Interface mutations in a minibinder against the acyl carrier protein AcpK

The target is the polyketide biosynthesis acyl carrier protein AcpK from Actinomycetes: MNEAEIFALIRAQLIEIVPEAADVEITLDHSMRDLGANSIDRMDVVITVQDELGIKVPNAELTRANDLRSLVELFSAHASAHA

The starting binder has 91 residues: SDKDVQEVYEKVKKAIKEKGLESSREIRIAIREVVRKLAKTNPALRYLLYDGPGTDINEFLKKVLEKIRDDPELSPEVRRGAQKLIRYFEK

This is the structural model for those sequences.
Amino acid sequence: MNEAEIFALIRAQLIEIVPEAADVEITLDHSMRDLGANSIDRMDVVITVQDELGIKVPNAELTRANDLRSLVELFSAHASAHA
Amino acid sequence: SDKDVQEVYEKVKKAIKEKGLESSREIRIAIREVVRKLAKTNPALRYLLYDGPGTDINEFLKKVLEKIRDDPELSPEVRRGAQKLIRYFEK
Repeated sequence: MNEAEIFALIRAQLIEIVPEAADVEITLDHSMRDLGANSIDRMDVVITVQDELGIKVPNAELTRANDLRSLVELFSAHASAHA
Repeated sequence: SDKDVQEVYEKVKKAIKEKGLESSREIRIAIREVVRKLAKTNPALRYLLYDGPGTDINEFLKKVLEKIRDDPELSPEVRRGAQKLIRYFEK
């Protein structure tokens, strides 16, 4: 799964959990927090994406990903290493 | 606090039993809904959701999940689902 596909997955899960996020054009420079996701919402998104990609990302790395760009890059790197 | 952990656990247990929840996904959603509702009137939970560091909410949720995992009144499927979720907070 390439970075564009990972971004689309994150966006879809974020909108499912926080429907108000669909009211703006979501970009890689947004954070989930800026889009209205609380800490549990963000946890739900990242758990779901890890499950879909079949990867496990260390929590320390996830907590340092402050925007969607860094989150996509993080997931992409782990998905590539697994392959 | 431990008091808040106990309250969330009790409400999640009630939801699990009433709705027949079994999967780790269903447990996670139930926890999210309970915490969102309680945070409307509980400043400590509001802090955990909106202002606290990610390590604080992770420790809180782990404690709730441990109570679910260790509860003999809950089905083996529910308890295994809780253990699966705990794994996301340990590494």

The site is mostly helical. The target presents hydrophobic Ile17, Ile40, Met43 and Ile47 alongside acidic Glu16, Asp41, Asp44 and Asp51, with Asn38, Ser39, Lys56 and Asn59 offering further polar contacts. The binder meets this surface with helices 2 to 5. Structures and outcomes alike are computational: a prediction, not an assay, decides how each mutant fares. Every mutant is made from, and compared with, the best design so far, called the incumbent.

The predicted outcome of glutamate in place of Arg28, in binder helix 2, is a large loss of binding. The arginine lies against target Met43, Asp44 and Ile47 and forms a salt bridge with Asp44, whereas the mutant cannot be placed reliably on the target. Reversing the charge probably turns attraction into repulsion. Arg28 stays.

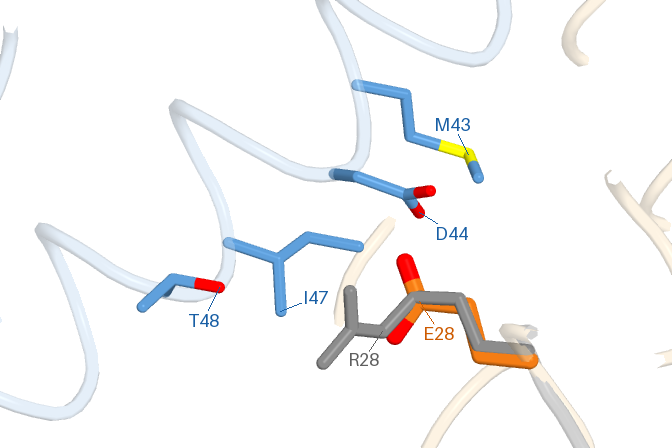
Glutamate (orange) in place of binder Arg28 (gray), with the mutant laid onto the earlier design's pose and target Met43, Asp44, Ile47 and Thr48 in blue. Only one of the repeated predictions is pictured each time, with dashes for its possible hydrogen bonds; the description keeps to bonds found in a majority of the models.

For binding, leucine in place of Phe89, in helix 5, is predicted to be beneficial. Both side chains rest on target Met43, but the leucine's backbone also hydrogen-bonds to target Asn59. The backbone of binder Glu90 now does the same, and binder Lys84 pairs with target Asp51. The smaller side chain may let this end of the binder settle closer. This mutant becomes the incumbent.

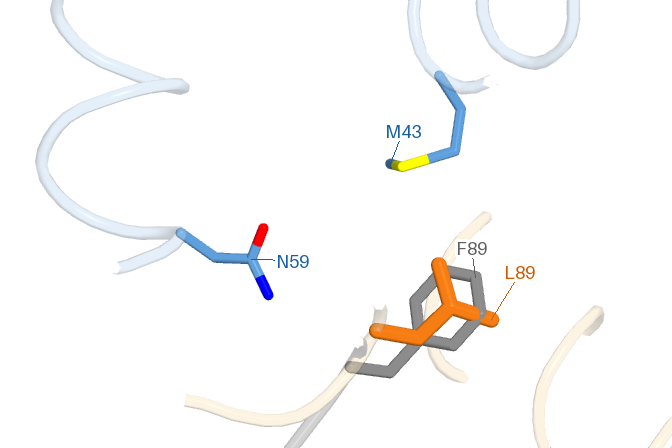
Leucine in place of binder Phe89, with target Met43 and Asn59.

With tyrosine in place of Glu90, in the C-terminal tail, the binder is expected to underperform the incumbent. The glutamate's backbone hydrogen-bonds to target Lys56 and Asn59, while the tyrosine only grazes Asn59. Since those bonds belong to the backbone, the side chain's effect on them is presumably indirect. Glu90 is retained.

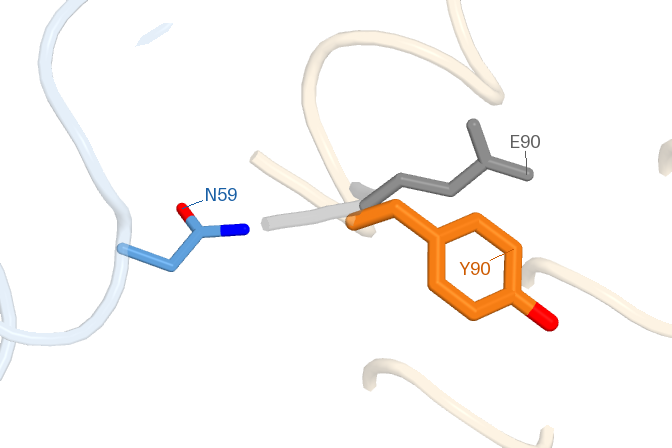
Tyrosine in place of binder Glu90, with target Asn59.

The computed outcome of histidine in place of Arg32, in helix 2, is a severe loss of binding. Arginine spans target Ile17, Ile40 and Asp44, forming a salt bridge with the last, and the mutant has no dependable binding orientation. Histidine, shorter and mostly uncharged, probably supplies neither the reach nor the charge. The incumbent stands.

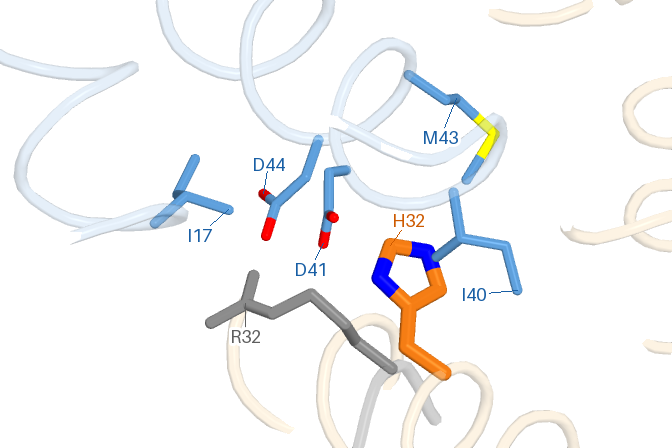
Histidine in place of binder Arg32, with target Ile17, Ile40, Asp41, Met43 and Asp44.

Glutamate in place of Tyr88, in helix 5, is strongly detrimental to predicted binding. The tyrosine lies across target Ile47, Gln50 and Lys56 and hydrogen-bonds to Asp51 and, through its backbone, to Asn59. The mutant yields no trustworthy complex. Losing the ring and bringing a negative charge near Asp51 may both contribute, and the mutation is dropped.

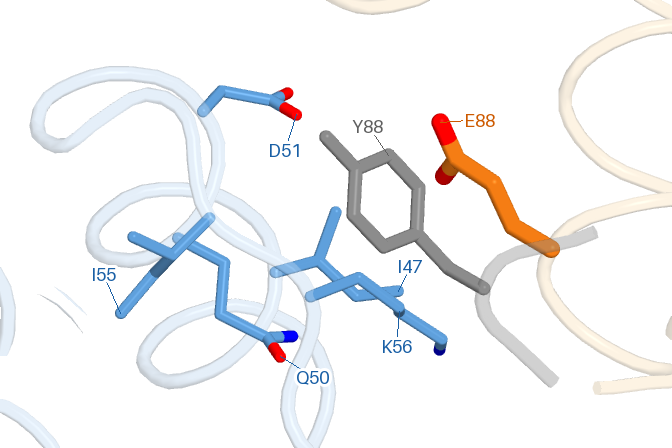
Glutamate in place of binder Tyr88, with target Ile47, Gln50, Asp51, Ile55 and Lys56.

As long as it carries arginine in place of Lys84, in helix 5, the binder is predicted to trail the incumbent. Lysine forms a salt bridge with target Asp51, while arginine, despite its equal charge, finds no lasting partner. Hydrogen bonds from binder Arg36 to target Ile17 and from binder Glu90 to target Asn59 also disappear, although binder Lys91 gains contact with target Lys56. No single cause stands out. Lys84 stays.

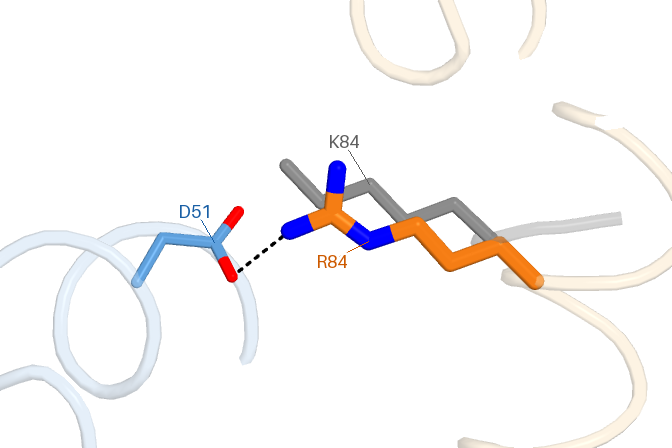
Arginine in place of binder Lys84, with target Asp51.

The modelled outcome of glycine in place of Leu48, in helix 3, is a large loss of binding. Leu48 hydrogen-bonds to target Ser39 through its backbone, which glycine could also do, yet the mutant's position on the target is uncertain. Flexible glycine may loosen the helix that presents this backbone. The leucine is kept.

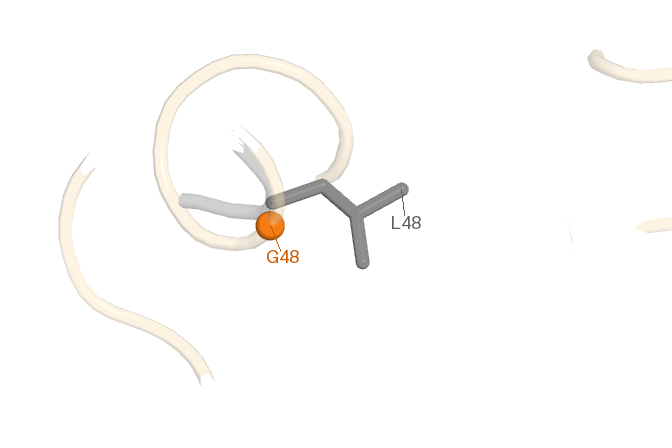
Glycine in place of binder Leu48, with no target residue near enough to draw.

Asparagine in place of Arg36, in helix 2, is beneficial for predicted binding. Arginine pairs with target Asp41 and hydrogen-bonds to the backbone of target Ile17. Asparagine instead bonds to target Asn38, as binder Tyr50 now does too, while binder Ile57 leaves target Ile40. The new bonds around Asn38 appear to outweigh the lost salt bridge, and Asn36 is carried forward.

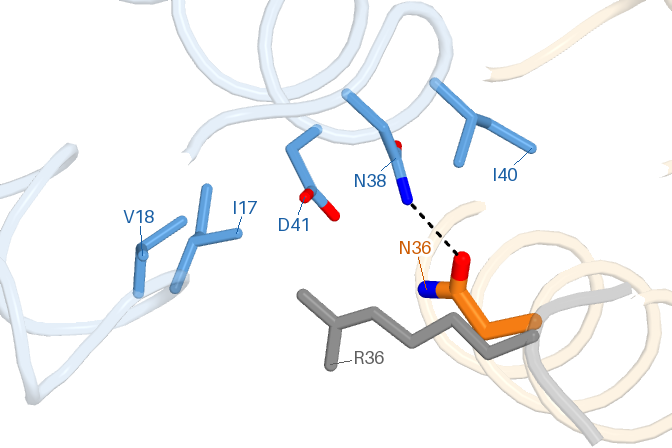
Asparagine in place of binder Arg36, with target Ile17, Val18, Asn38, Ile40 and Asp41.

With phenylalanine in place of Tyr88, the binder is expected to track the incumbent closely. The ring still covers target Ile47 and Lys56 but gives up Gln50 and the hydrogen bonds to Asp51 and Asn59. Among other shifts, binder Arg25 and Lys84 lose their salt bridges while Arg28 and Lys91 gain hydrogen bonds. Set beside the glutamate mutant, this suggests that the ring matters more than its hydroxyl. Tyr88 remains.

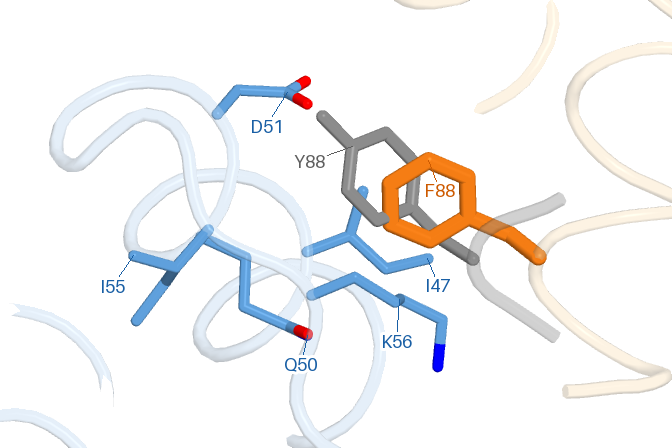
Phenylalanine in place of binder Tyr88, with target Ile47, Gln50, Asp51, Ile55 and Lys56.

The predicted outcome of histidine in place of Leu61, in helix 4, is no real change in binding. Leucine touches target Ile40, and histidine reaches Met43 as well. Binder Ile57 regains target Ile40, and binder Lys91 adds a backbone bond to target Asn59. The cost of putting a polar ring on a hydrophobic surface may cancel these additions. The mutation is not adopted.

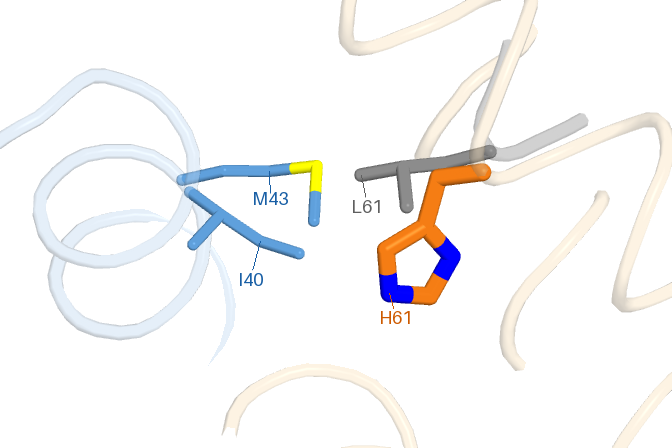
Histidine in place of binder Leu61, with target Ile40 and Met43.

For binding, methionine in place of Leu49, in helix 3, is computed to be detrimental. Leucine fits against target Asn38 and Ile40 and bonds backbone to backbone with Ser39. Methionine keeps Asn38 and adds a further bond to Ser39, but loses Ile40. The branched leucine probably suits that hydrophobic side chain better, and it stays.

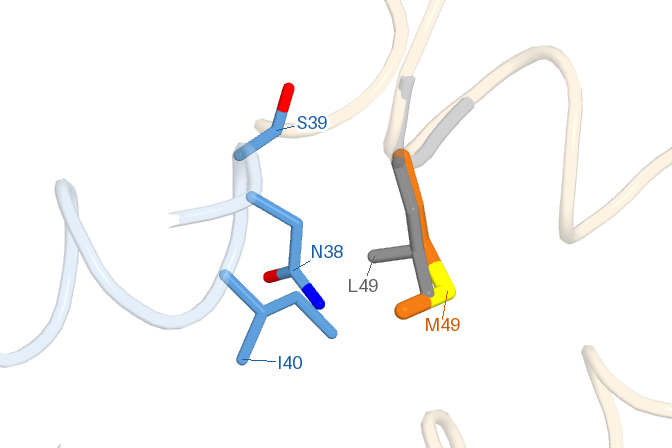
Methionine in place of binder Leu49, with target Asn38, Ser39 and Ile40.

With glutamate in place of Arg32, the binder is predicted to fall far behind the incumbent. Of the arginine's packing on target Ile17, Ile40 and Asp44, only that on Ile40 survives, and its salt bridge gives way to a negative charge near target Asp41 and Asp44. Together with the histidine mutant, this points to a need for a long, positive side chain here. Arg32 is retained.

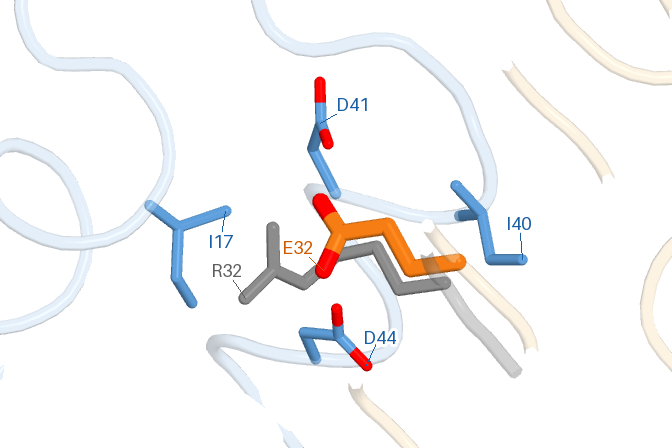
Glutamate in place of binder Arg32, with target Ile17, Ile40, Asp41 and Asp44.

The modelled outcome of lysine in place of Arg25, in helix 2, is a gain in binding. Arginine pairs with target Glu16, whereas lysine makes no persistent contact. Binder Arg28, Leu61 and Lys91 gain interactions with target Asp44, Met43 and Lys56, respectively, while binder Ile57, Lys84 and Glu90 lose theirs with target Ser39, Asp51 and Asn59. This mixed exchange does not explain the gain. The mutant becomes the incumbent.

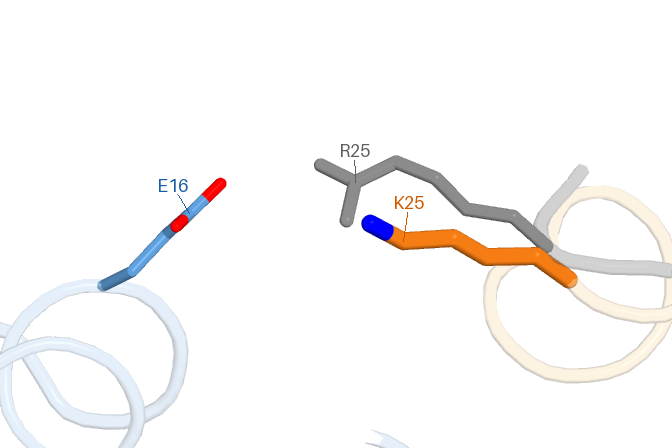
Lysine in place of binder Arg25, with target Glu16.

Leucine in place of Lys91, at the binder's C terminus, is detrimental to predicted binding. The lysine rests against target Lys56 and shares a backbone hydrogen bond with Asn59, while leucine merely brushes target Pro58 and Asn59. Binder Tyr50 also loses a bond to target Arg33, though binder Lys84 recovers its salt bridge. A hydrophobic residue may suit this largely polar edge poorly, and the mutation is discarded.

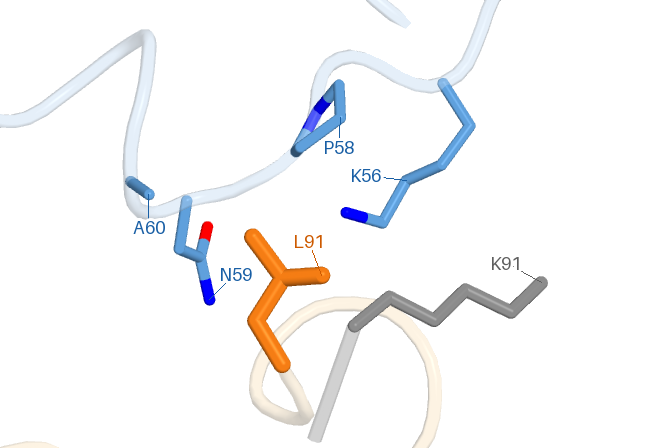
Leucine in place of binder Lys91, with target Lys56, Pro58, Asn59 and Ala60.

With valine in place of Leu61, threonine in place of Leu85 and asparagine in place of Lys91, the binder is expected to outbind the incumbent. Val61 preserves the packing on target Ile40 and Met43. Thr85, in helix 5, skims target Ile47, where leucine had no regular contact, and Asn91 trades the lysine's interactions for light contact with target Lys56, Pro58, Asn59 and Ala60. Binder Lys25 now pairs with target Glu16 and binder Ile57 meets target Ser39 and Ile40, while some contacts with target Asp41 and Asp44 lapse. All three mutations are carried forward, and none can be credited alone.

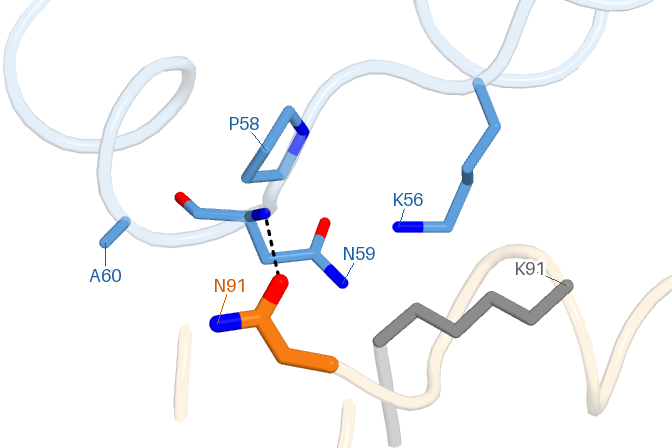
Asparagine in place of binder Lys91, with target Lys56, Pro58, Asn59 and Ala60.

The computed outcome of serine in place of Thr55, in helix 4, is essentially unchanged binding. Threonine only just reaches target Thr63, and serine has no consistent partner, so the missing methyl group seems to matter little at this peripheral position. Thr55 stays.

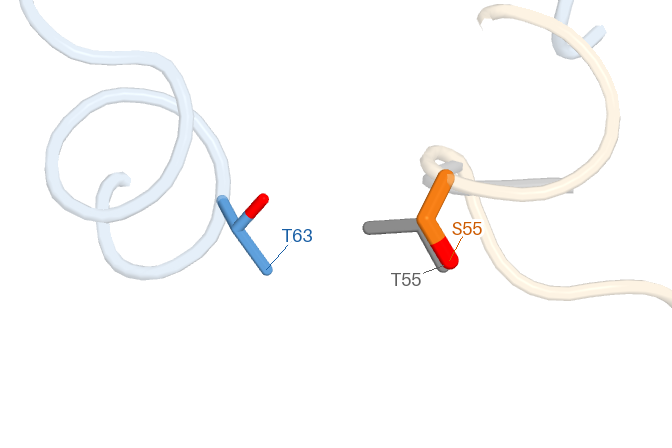
Serine in place of binder Thr55, with target Thr63.

In the current incumbent, tyrosine in place of Glu90 is predicted to be detrimental to binding. Both residues make backbone hydrogen bonds to target Lys56 and Asn59 here, and the only contact lost is between binder Arg32 and target Asp41. Broken backbone bonds therefore cannot explain both tyrosine mutants. Glutamate's charge may be useful near target Lys56, although no salt bridge is seen. Glu90 is kept.

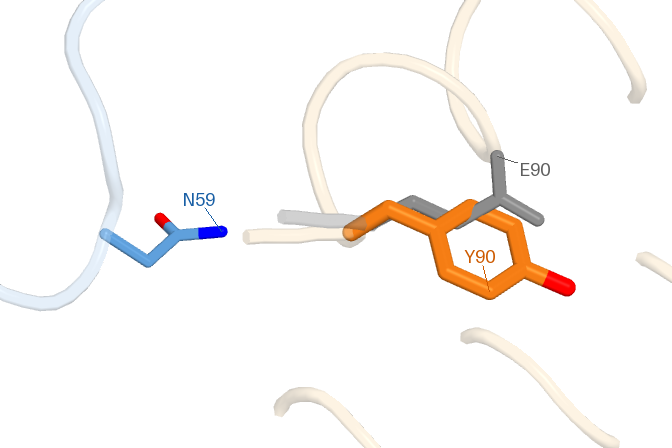
Tyrosine in place of binder Glu90, with target Asn59.

With lysine in place of Ile29, in helix 2, the binder is predicted to outbind the incumbent. Isoleucine has no stable target contact, and lysine comes just within reach of target Asp44. Binder Lys25 gains a hydrogen bond to target Gln13, and binder Arg32 shifts its packing from target Asp41 to Asp44. Extra positive charge beside the acidic patch plausibly helps even without a direct salt bridge. The mutation is adopted.

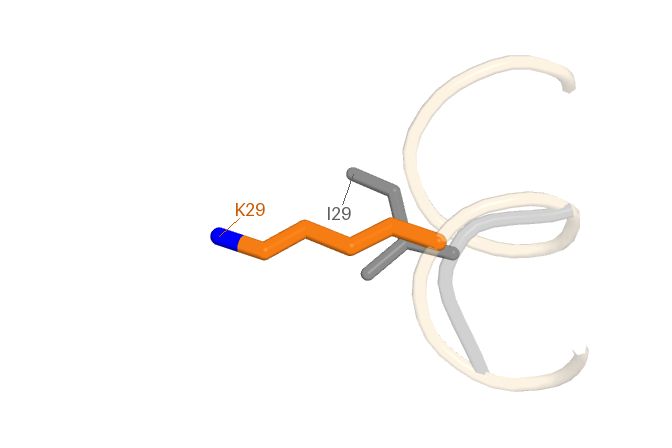
Lysine in place of binder Ile29, with no target residue near enough to draw.

This last mutant is the best design overall, differing from the start by Lys25, Lys29, Asn36, Val61, Thr85, Leu89 and Asn91. Its interface is modelled with confidence, and its predicted binding is far better than that of the starting binder.

Its sequence is: SDKDVQEVYEKVKKAIKEKGLESSKEIRKAIREVVNKLAKTNPALRYLLYDGPGTDINEFVKKVLEKIRDDPELSPEVRRGAQKTIRYLEN

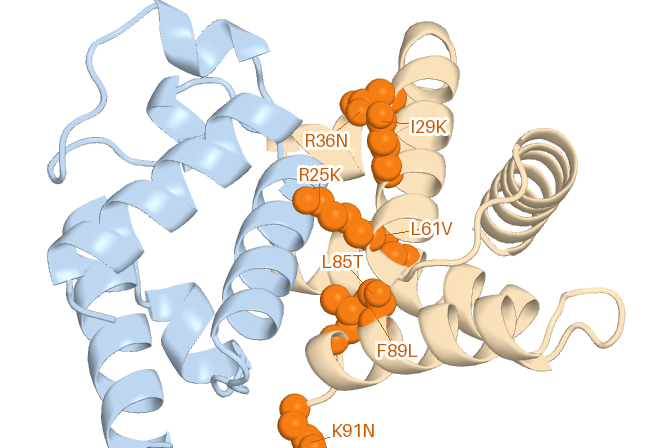
The whole final complex, with the target pale blue, the binder pale orange and the side chains that differ from the start as orange spheres.

The predictions favor a binder that covers the target's Ile40, Met43 and Ile47 while answering the neighboring acids with positive charge. On binder helix 2, Arg28 and Arg32 do both jobs, lying on hydrophobic residues and pairing with target Asp44. Lysines at 25 and 29 are favored beside them. Charge is not preferred everywhere, since position 36 does better with a neutral asparagine that bonds to target Asn38.

In binder helix 3, the predictions favor leucines at 48 and 49, whose backbones engage target Ser39. Binder Val35, Leu49, Ile57 and Val61 surround target Ile40, with some latitude at 61. Helix 5 does best with an aromatic ring at 88, leucine rather than phenylalanine at 89 and lysine rather than arginine at 84, followed by a polar tail near target Lys56 and Asn59.

The changes most to avoid, on these predictions, are glutamate at binder positions 28, 32 or 88, histidine at 32 and glycine at 48. Methionine at 49, tyrosine at 90 and leucine at 91 carry smaller but clear penalties.